# Side-chain replacements in a minibinder against a Cryobacterium oxidoreductase

The target was a nitroreductase family deazaflavin-dependent oxidoreductase from Cryobacterium.

Target sequence: MSTTHVRQGGYLPPSPFLQHVVNPVARTLGAPTLIVRGRTSGREIGTPVAPFDMEGDRYVIAGRGETQWVRNLRVAGRCELRIHWRRHPYRATELRGDEHARIAAAYLKRLGRRADAFLAELPDVADHPIFRLDPCALVFAPAEH

Starting binder sequence: MSKEEFMELFKKELKKLEKLYKKGKIDPQKPLIKFLKKKLTKEQIYEFFSENIDEITEYLRKL

Every structure and binding outcome described here was predicted by computation rather than measured.

## Y46G, S50D and D54G

Of the starting design and the Y46G/S50D/D54G mutant, the better predicted binder was by far the starting design, which remained the current lead. Its third-helix residues Y46, S50 and D54 together covered target P32, I83, H84 and F118. The mutant could not be placed reliably, so its contacts were unknown. The glycines may have removed contact surface and loosened the helix.

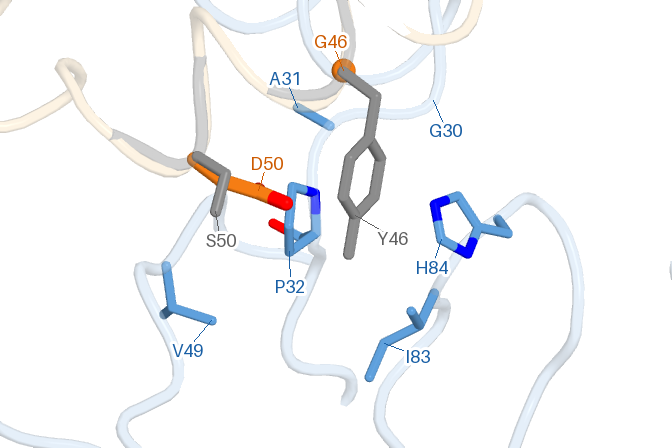
Y46G and S50D, overlaid on the earlier pose near target P32, I83 and H84, with old side chains gray, new ones orange and target residues blue. These views use one predicted model apiece and draw its polar contacts as dashes; only those that persist from model to model count as bonds in the text.

## Y21I, Q29M and E43V

What Y21I, Q29M and E43V did was reduce predicted binding sharply. Binder Y21 had rested against target F17 and V21, while binder Q29 and E43 had hydrogen-bonded to the target's H20 backbone and H84, respectively. Methionine and valine are poor substitutes for such polar groups, but no dependable bound arrangement emerged to show which loss mattered.

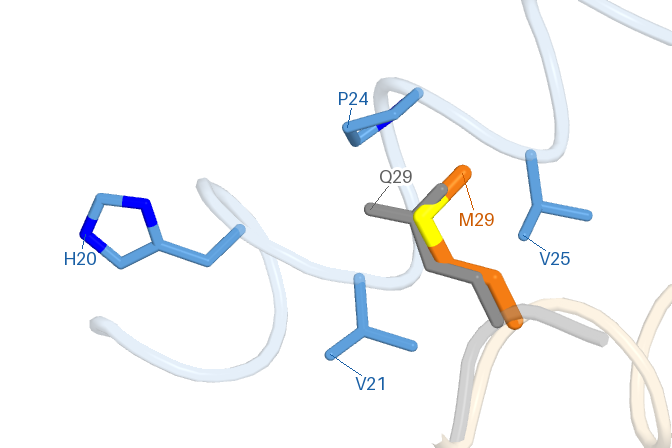
Q29M beside target H20, V21, P24 and V25.

## P28L, Y46T and I53T

P28L, Y46T and I53T were expected to weaken binding. Binder L28 kept target V21 but lost F17, and binder T46 kept target H84 but lost P32 and I83. At binder position 53, contact with target P48 gave way to a graze of V49. Reduced nonpolar coverage was a plausible shared cause.

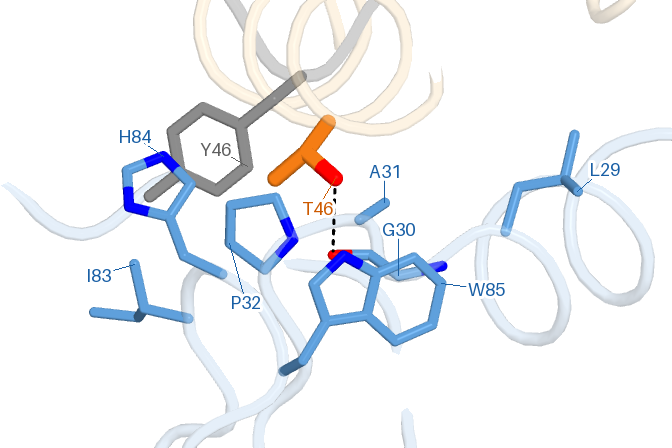
Y46T near target P32, I83 and H84.

## Y21K, Y46A and R61S

Between the current lead and the Y21K/Y46A/R61S mutant, neither was the clearly better predicted binder, and the lead was retained. Binder K21 still lay against target F17 and V21, whereas binder A46 only skimmed target L29 to P32. R61S gave up target L12 but removed a positive charge near target R64. Either the binder's Y46 ring was dispensable, or relief of that repulsion offset its loss.

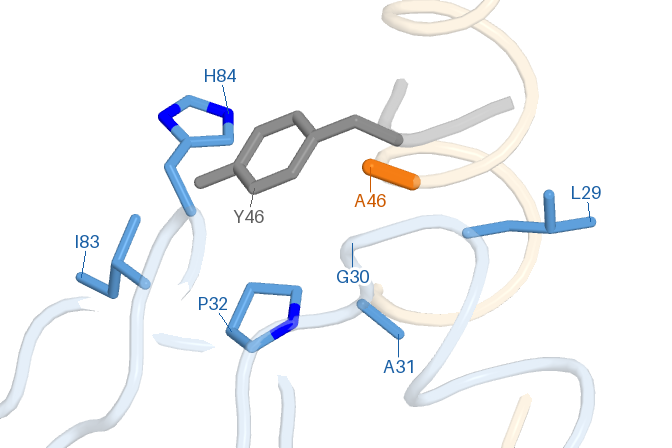
Y46A with target L29 to P32, I83 and H84.

## T57H and R61S

The effect of T57H with R61S was to improve predicted binding, and both were carried forward. Binder H57 preserved the contact with target L18 and added a hydrogen bond to N23. Binder S61 hydrogen-bonded to target R64, where arginine had set like charges together. Either change could have helped. The hydrogen bond from binder E43 to target H84 disappeared, suggesting that it was not essential.

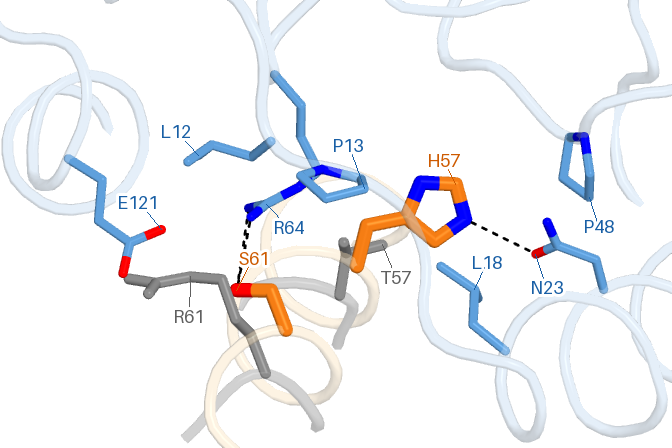
T57H and R61S among target L12, L18, N23 and R64.

## E51K and I53T

E51K and I53T were predicted to weaken binding relative to the new lead. The backbone of binder E51 had hydrogen-bonded to target R114, which the like-charged lysine scarcely reached. Binder I53 had nestled against target P48, V49 and A50, whereas threonine only brushed P48 and V49. Both mutants containing I53T had lost ground, hinting that this patch suited a larger hydrophobic residue.

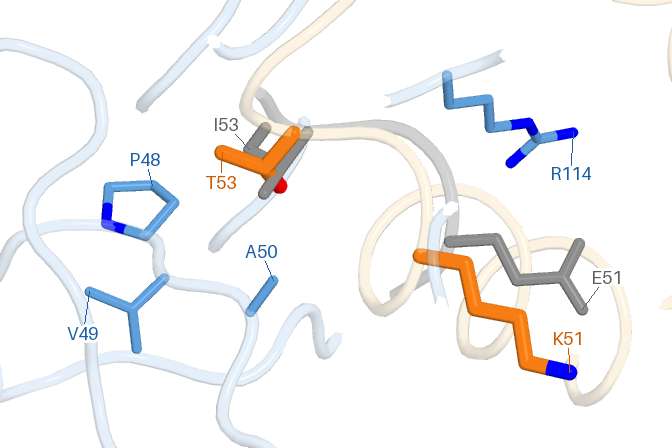
I53T and E51K with target P48, V49, A50 and R114.

## D54N

Of the current lead and the D54N mutant, the better predicted binder was the mutant, which became the lead. Asparagine kept the hydrogen bond to target Y107 and the contact with F118. Nearby, target R114 gained a hydrogen bond from binder N52 and a salt bridge from binder E55. A neutral amide probably cost less to bury beside an aromatic ring than a carboxylate, and the neighboring bonds may have added to the gain.

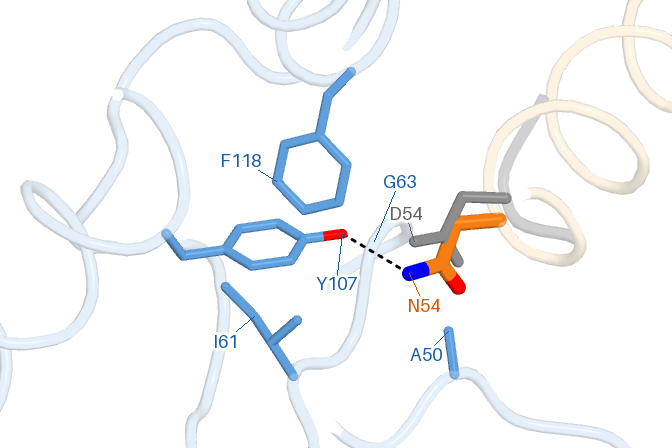
D54N near target G63, Y107 and F118.

## Q29E and S50A

What Q29E and S50A did, essentially, was leave predicted binding as it was, and neither was kept. Binder E29 lost the hydrogen bond to the target's H20 backbone, consistent with glutamate lacking a side-chain donor, but stayed against target V21 and V25. Binder A50 met target P32 as serine had. Neither that bond nor the serine hydroxyl appeared indispensable.

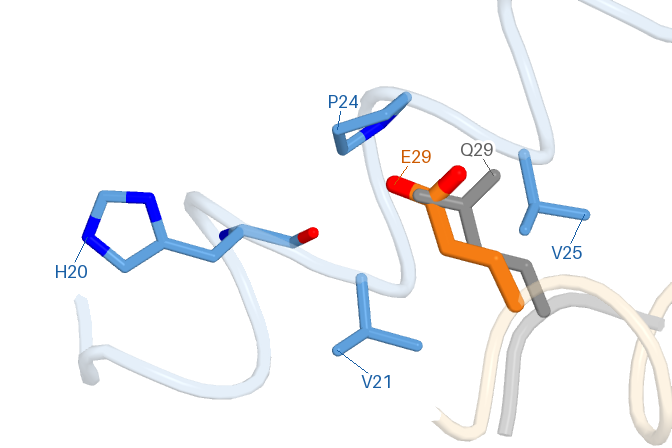
Q29E beside target H20, V21 and V25.

## S50D

S50D was expected to weaken binding. Aspartate still touched target P32, but the hydrogen bond between binder N52 and target R114 was lost. A charge held against a nonpolar proline was probably unfavorable and may have disturbed the adjoining contacts.

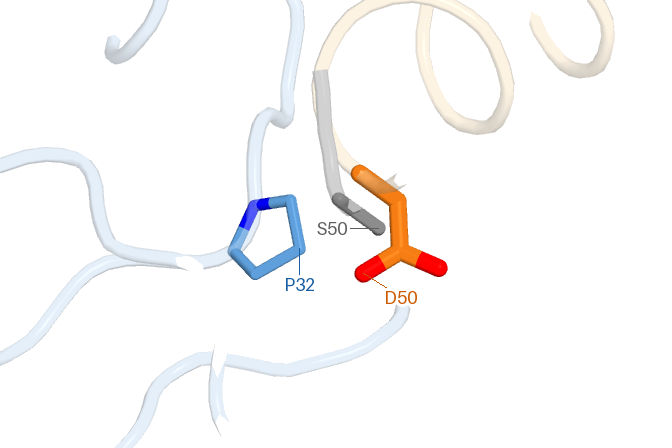
S50D next to target P32.

## F49V and E58Y

Of the current lead and the F49V/E58Y mutant, the lead was much the better predicted binder. Binder F49 had spanned target A26 and A31, whereas valine reached only A31. Binder Y58 exchanged an unfavorable approach to target E121 for contact with A117 and A120. Small alanines leave room for a large partner, so losing the phenyl ring may have left a gap, although the two replacements were not separated.

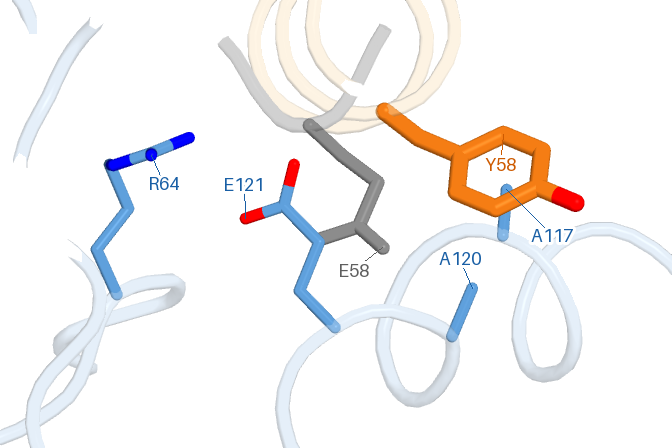
E58Y near target A117, A120 and E121.

## E18D, F49I and I56V

The effect of E18D, F49I and I56V was a large fall in predicted binding, which the contacts did not readily explain. Binder D18 still met target F17, binder V56 remained marginal to target V22, and binder I49 reached target L29 as well as A26 and A31. A second large loss involving binder F49 suggested that a branched aliphatic residue could not stand in for its flat ring.

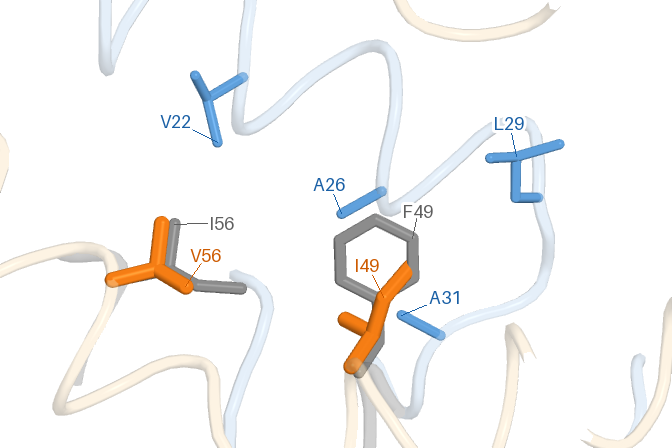
F49I and I56V with target V22, A26, L29 and A31.

## E18Y, Q29V and N54S

E18Y, Q29V and N54S were expected to weaken binding greatly. Binder Y18 kept the contact with target F17, but hydrogen bonds were lost from binder position 29 to the target's H20 backbone and from position 54 to target Y107. The former had been given up harmlessly in the mutant containing Q29E, so the Y107 bond, or valine's poor fit to a helix, seemed a likelier cause.

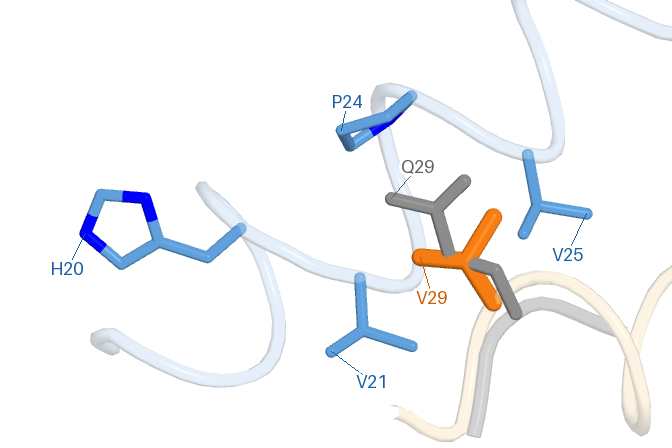
Q29V beside target H20, V21 and V25.

## Y21L, I33T and S61A

Between the current lead and the Y21L/I33T/S61A mutant, the predictions preferred the lead. Binder L21 retained target F17 but lost P16 and V21, binder T33 lost target V25, and binder A61 no longer hydrogen-bonded to target R64. Each replacement thinned the interface, and any could have contributed.

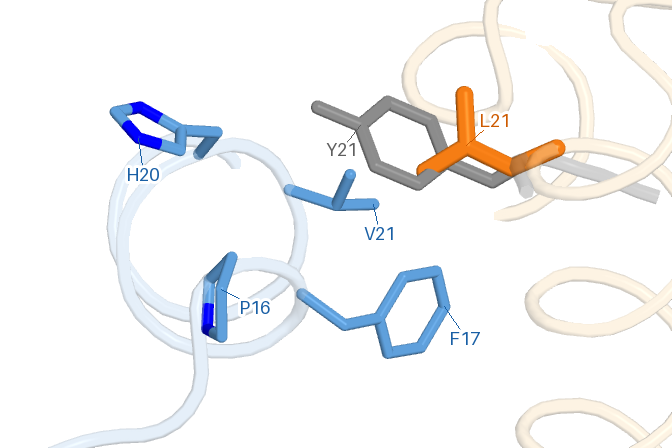
Y21L with target P16, F17, H20 and V21.

## S50V

What S50V did was cut predicted binding severely. Valine stayed against target P32, yet binder N52 and E55 lost their bonds to target R114, and binder I53 lost target V49. Its branching close to the backbone may have crowded the site and shifted this stretch of the binder's third helix.

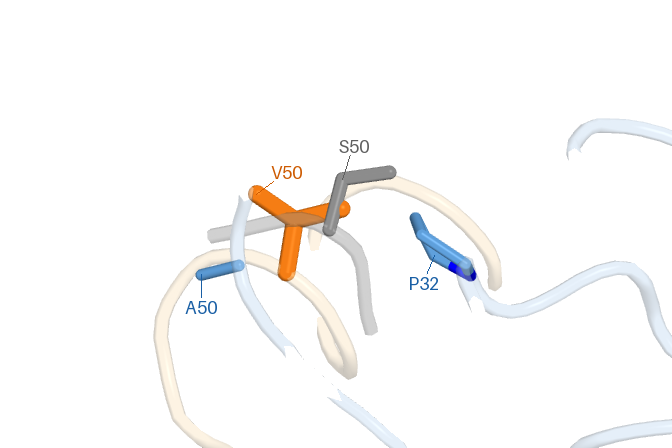
S50V near target P32 and A50.

## Y46L and E58Y

Y46L and E58Y were predicted to weaken binding. Binder L46 met target G30 in place of P32 and H84, and binder Y58 again lay against target A117 and A120. Because a mutant with alanine at binder position 46 had been tolerated, loss of that ring was not a sure explanation, and E58Y may have shared responsibility.

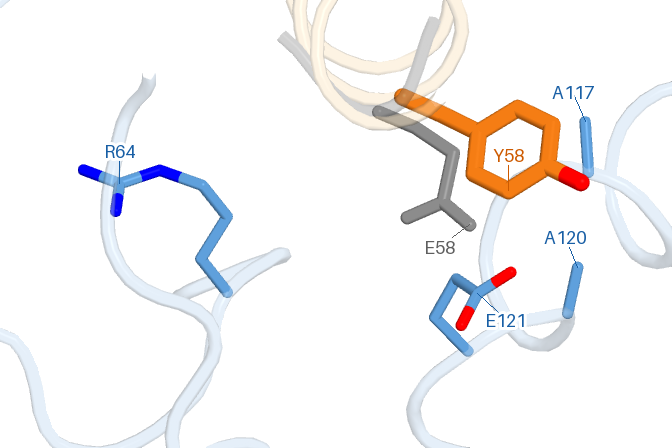
E58Y with target R64, A117, A120 and E121.

## Y21L and I53L

Of the current lead and the Y21L/I53L mutant, the better predicted binder was the lead. Binder L21 again reached only target F17, and binder L53 lost target A50. The bonds to target R114 and N23 also disappeared, despite new contacts elsewhere. Since leucine and isoleucine are equal in size, shape at binder position 53 may have mattered for seating the helix.

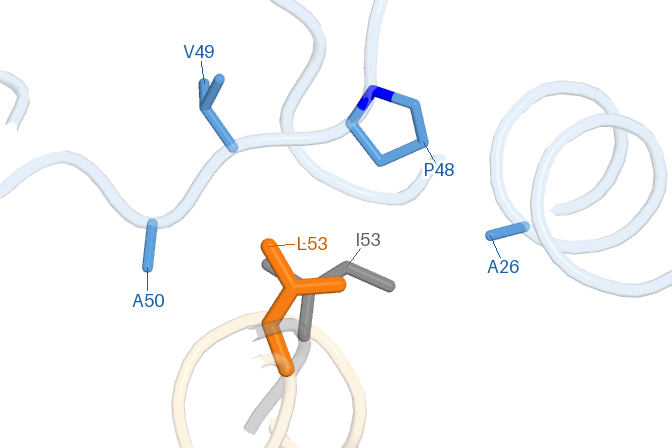
I53L beside target P48, V49 and A50.

## Y21W, E43N and E58I

What Y21W, E43N and E58I did was boost predicted binding greatly, and all three were carried forward. Binder E58 had sat near the like-charged target E121, whereas isoleucine fitted among target L12, G63, F118 and E121. Binder W21 kept target P16 and F17 while trading V21 for H20, and binder N43 made no lasting contact. Exchanging repulsion for hydrophobic burial was the most plausible source of the gain, though E58I was never tested alone.

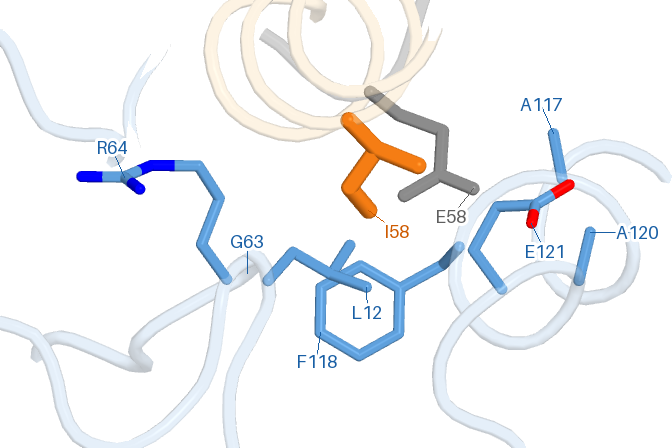
E58I among target L12, G63, F118 and E121.

## W21Y and S50N

W21Y and S50N were expected to leave binding about as it was, and the current lead stood. Binder Y21 covered target P16, F17 and V21, and binder N50 remained against target P32. This suggested that tryptophan had not driven the preceding gain, and that size alone did not explain the losses with aspartate and valine at binder position 50.

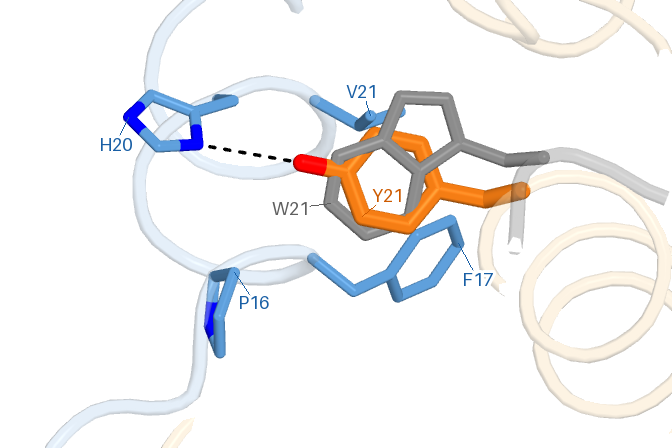
W21Y with target P16, F17, H20 and V21.

## The resulting design and the target's preferences

The best design combined Y21W, E43N, D54N, T57H, E58I and R61S, and was predicted to bind far better than the starting design.

Final binder sequence: MSKEEFMELFKKELKKLEKLWKKGKIDPQKPLIKFLKKKLTKNQIYEFFSENINEIHIYLSKL

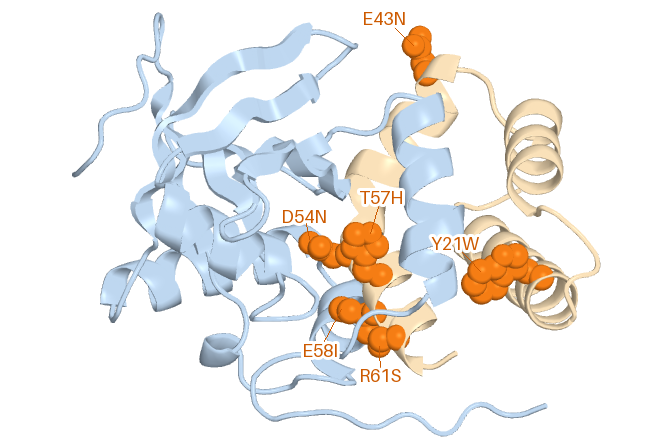
The final complex, with the target pale blue, the binder pale orange and side chains that differ from the start as orange spheres.

The predictions favored a binder whose third helix combined close nonpolar fit with well-placed polar groups. The most direct evidence supported neutral asparagine at position 54, facing target Y107 and F118, and argued against aspartate or valine at position 50, facing target P32. Serine suited that site, and alanine and asparagine appeared tolerable.

Combined replacements gave less direct support for phenylalanine at binder position 49 over target A26 and A31, isoleucine at 53 along target P48 to A50, and histidine at 57 near target N23. They also pointed to isoleucine rather than glutamate or tyrosine at 58, beside target L12 and F118, and to serine at 61. Binder N52 and E55 supplied polar partners for target R114.

The binder's first two helices covered the target's hydrophobic helical surface from P16 to L29. Tryptophan or tyrosine served at binder position 21, with lysine apparently tolerated, whereas every mutant carrying leucine or isoleucine there fared worse. Overall, the predictions favored avoiding like charges near target R64 and E121, smaller or reshaped hydrophobic residues at binder positions 49 and 53, and replacements that disturbed the bonds to target Y107 and R114.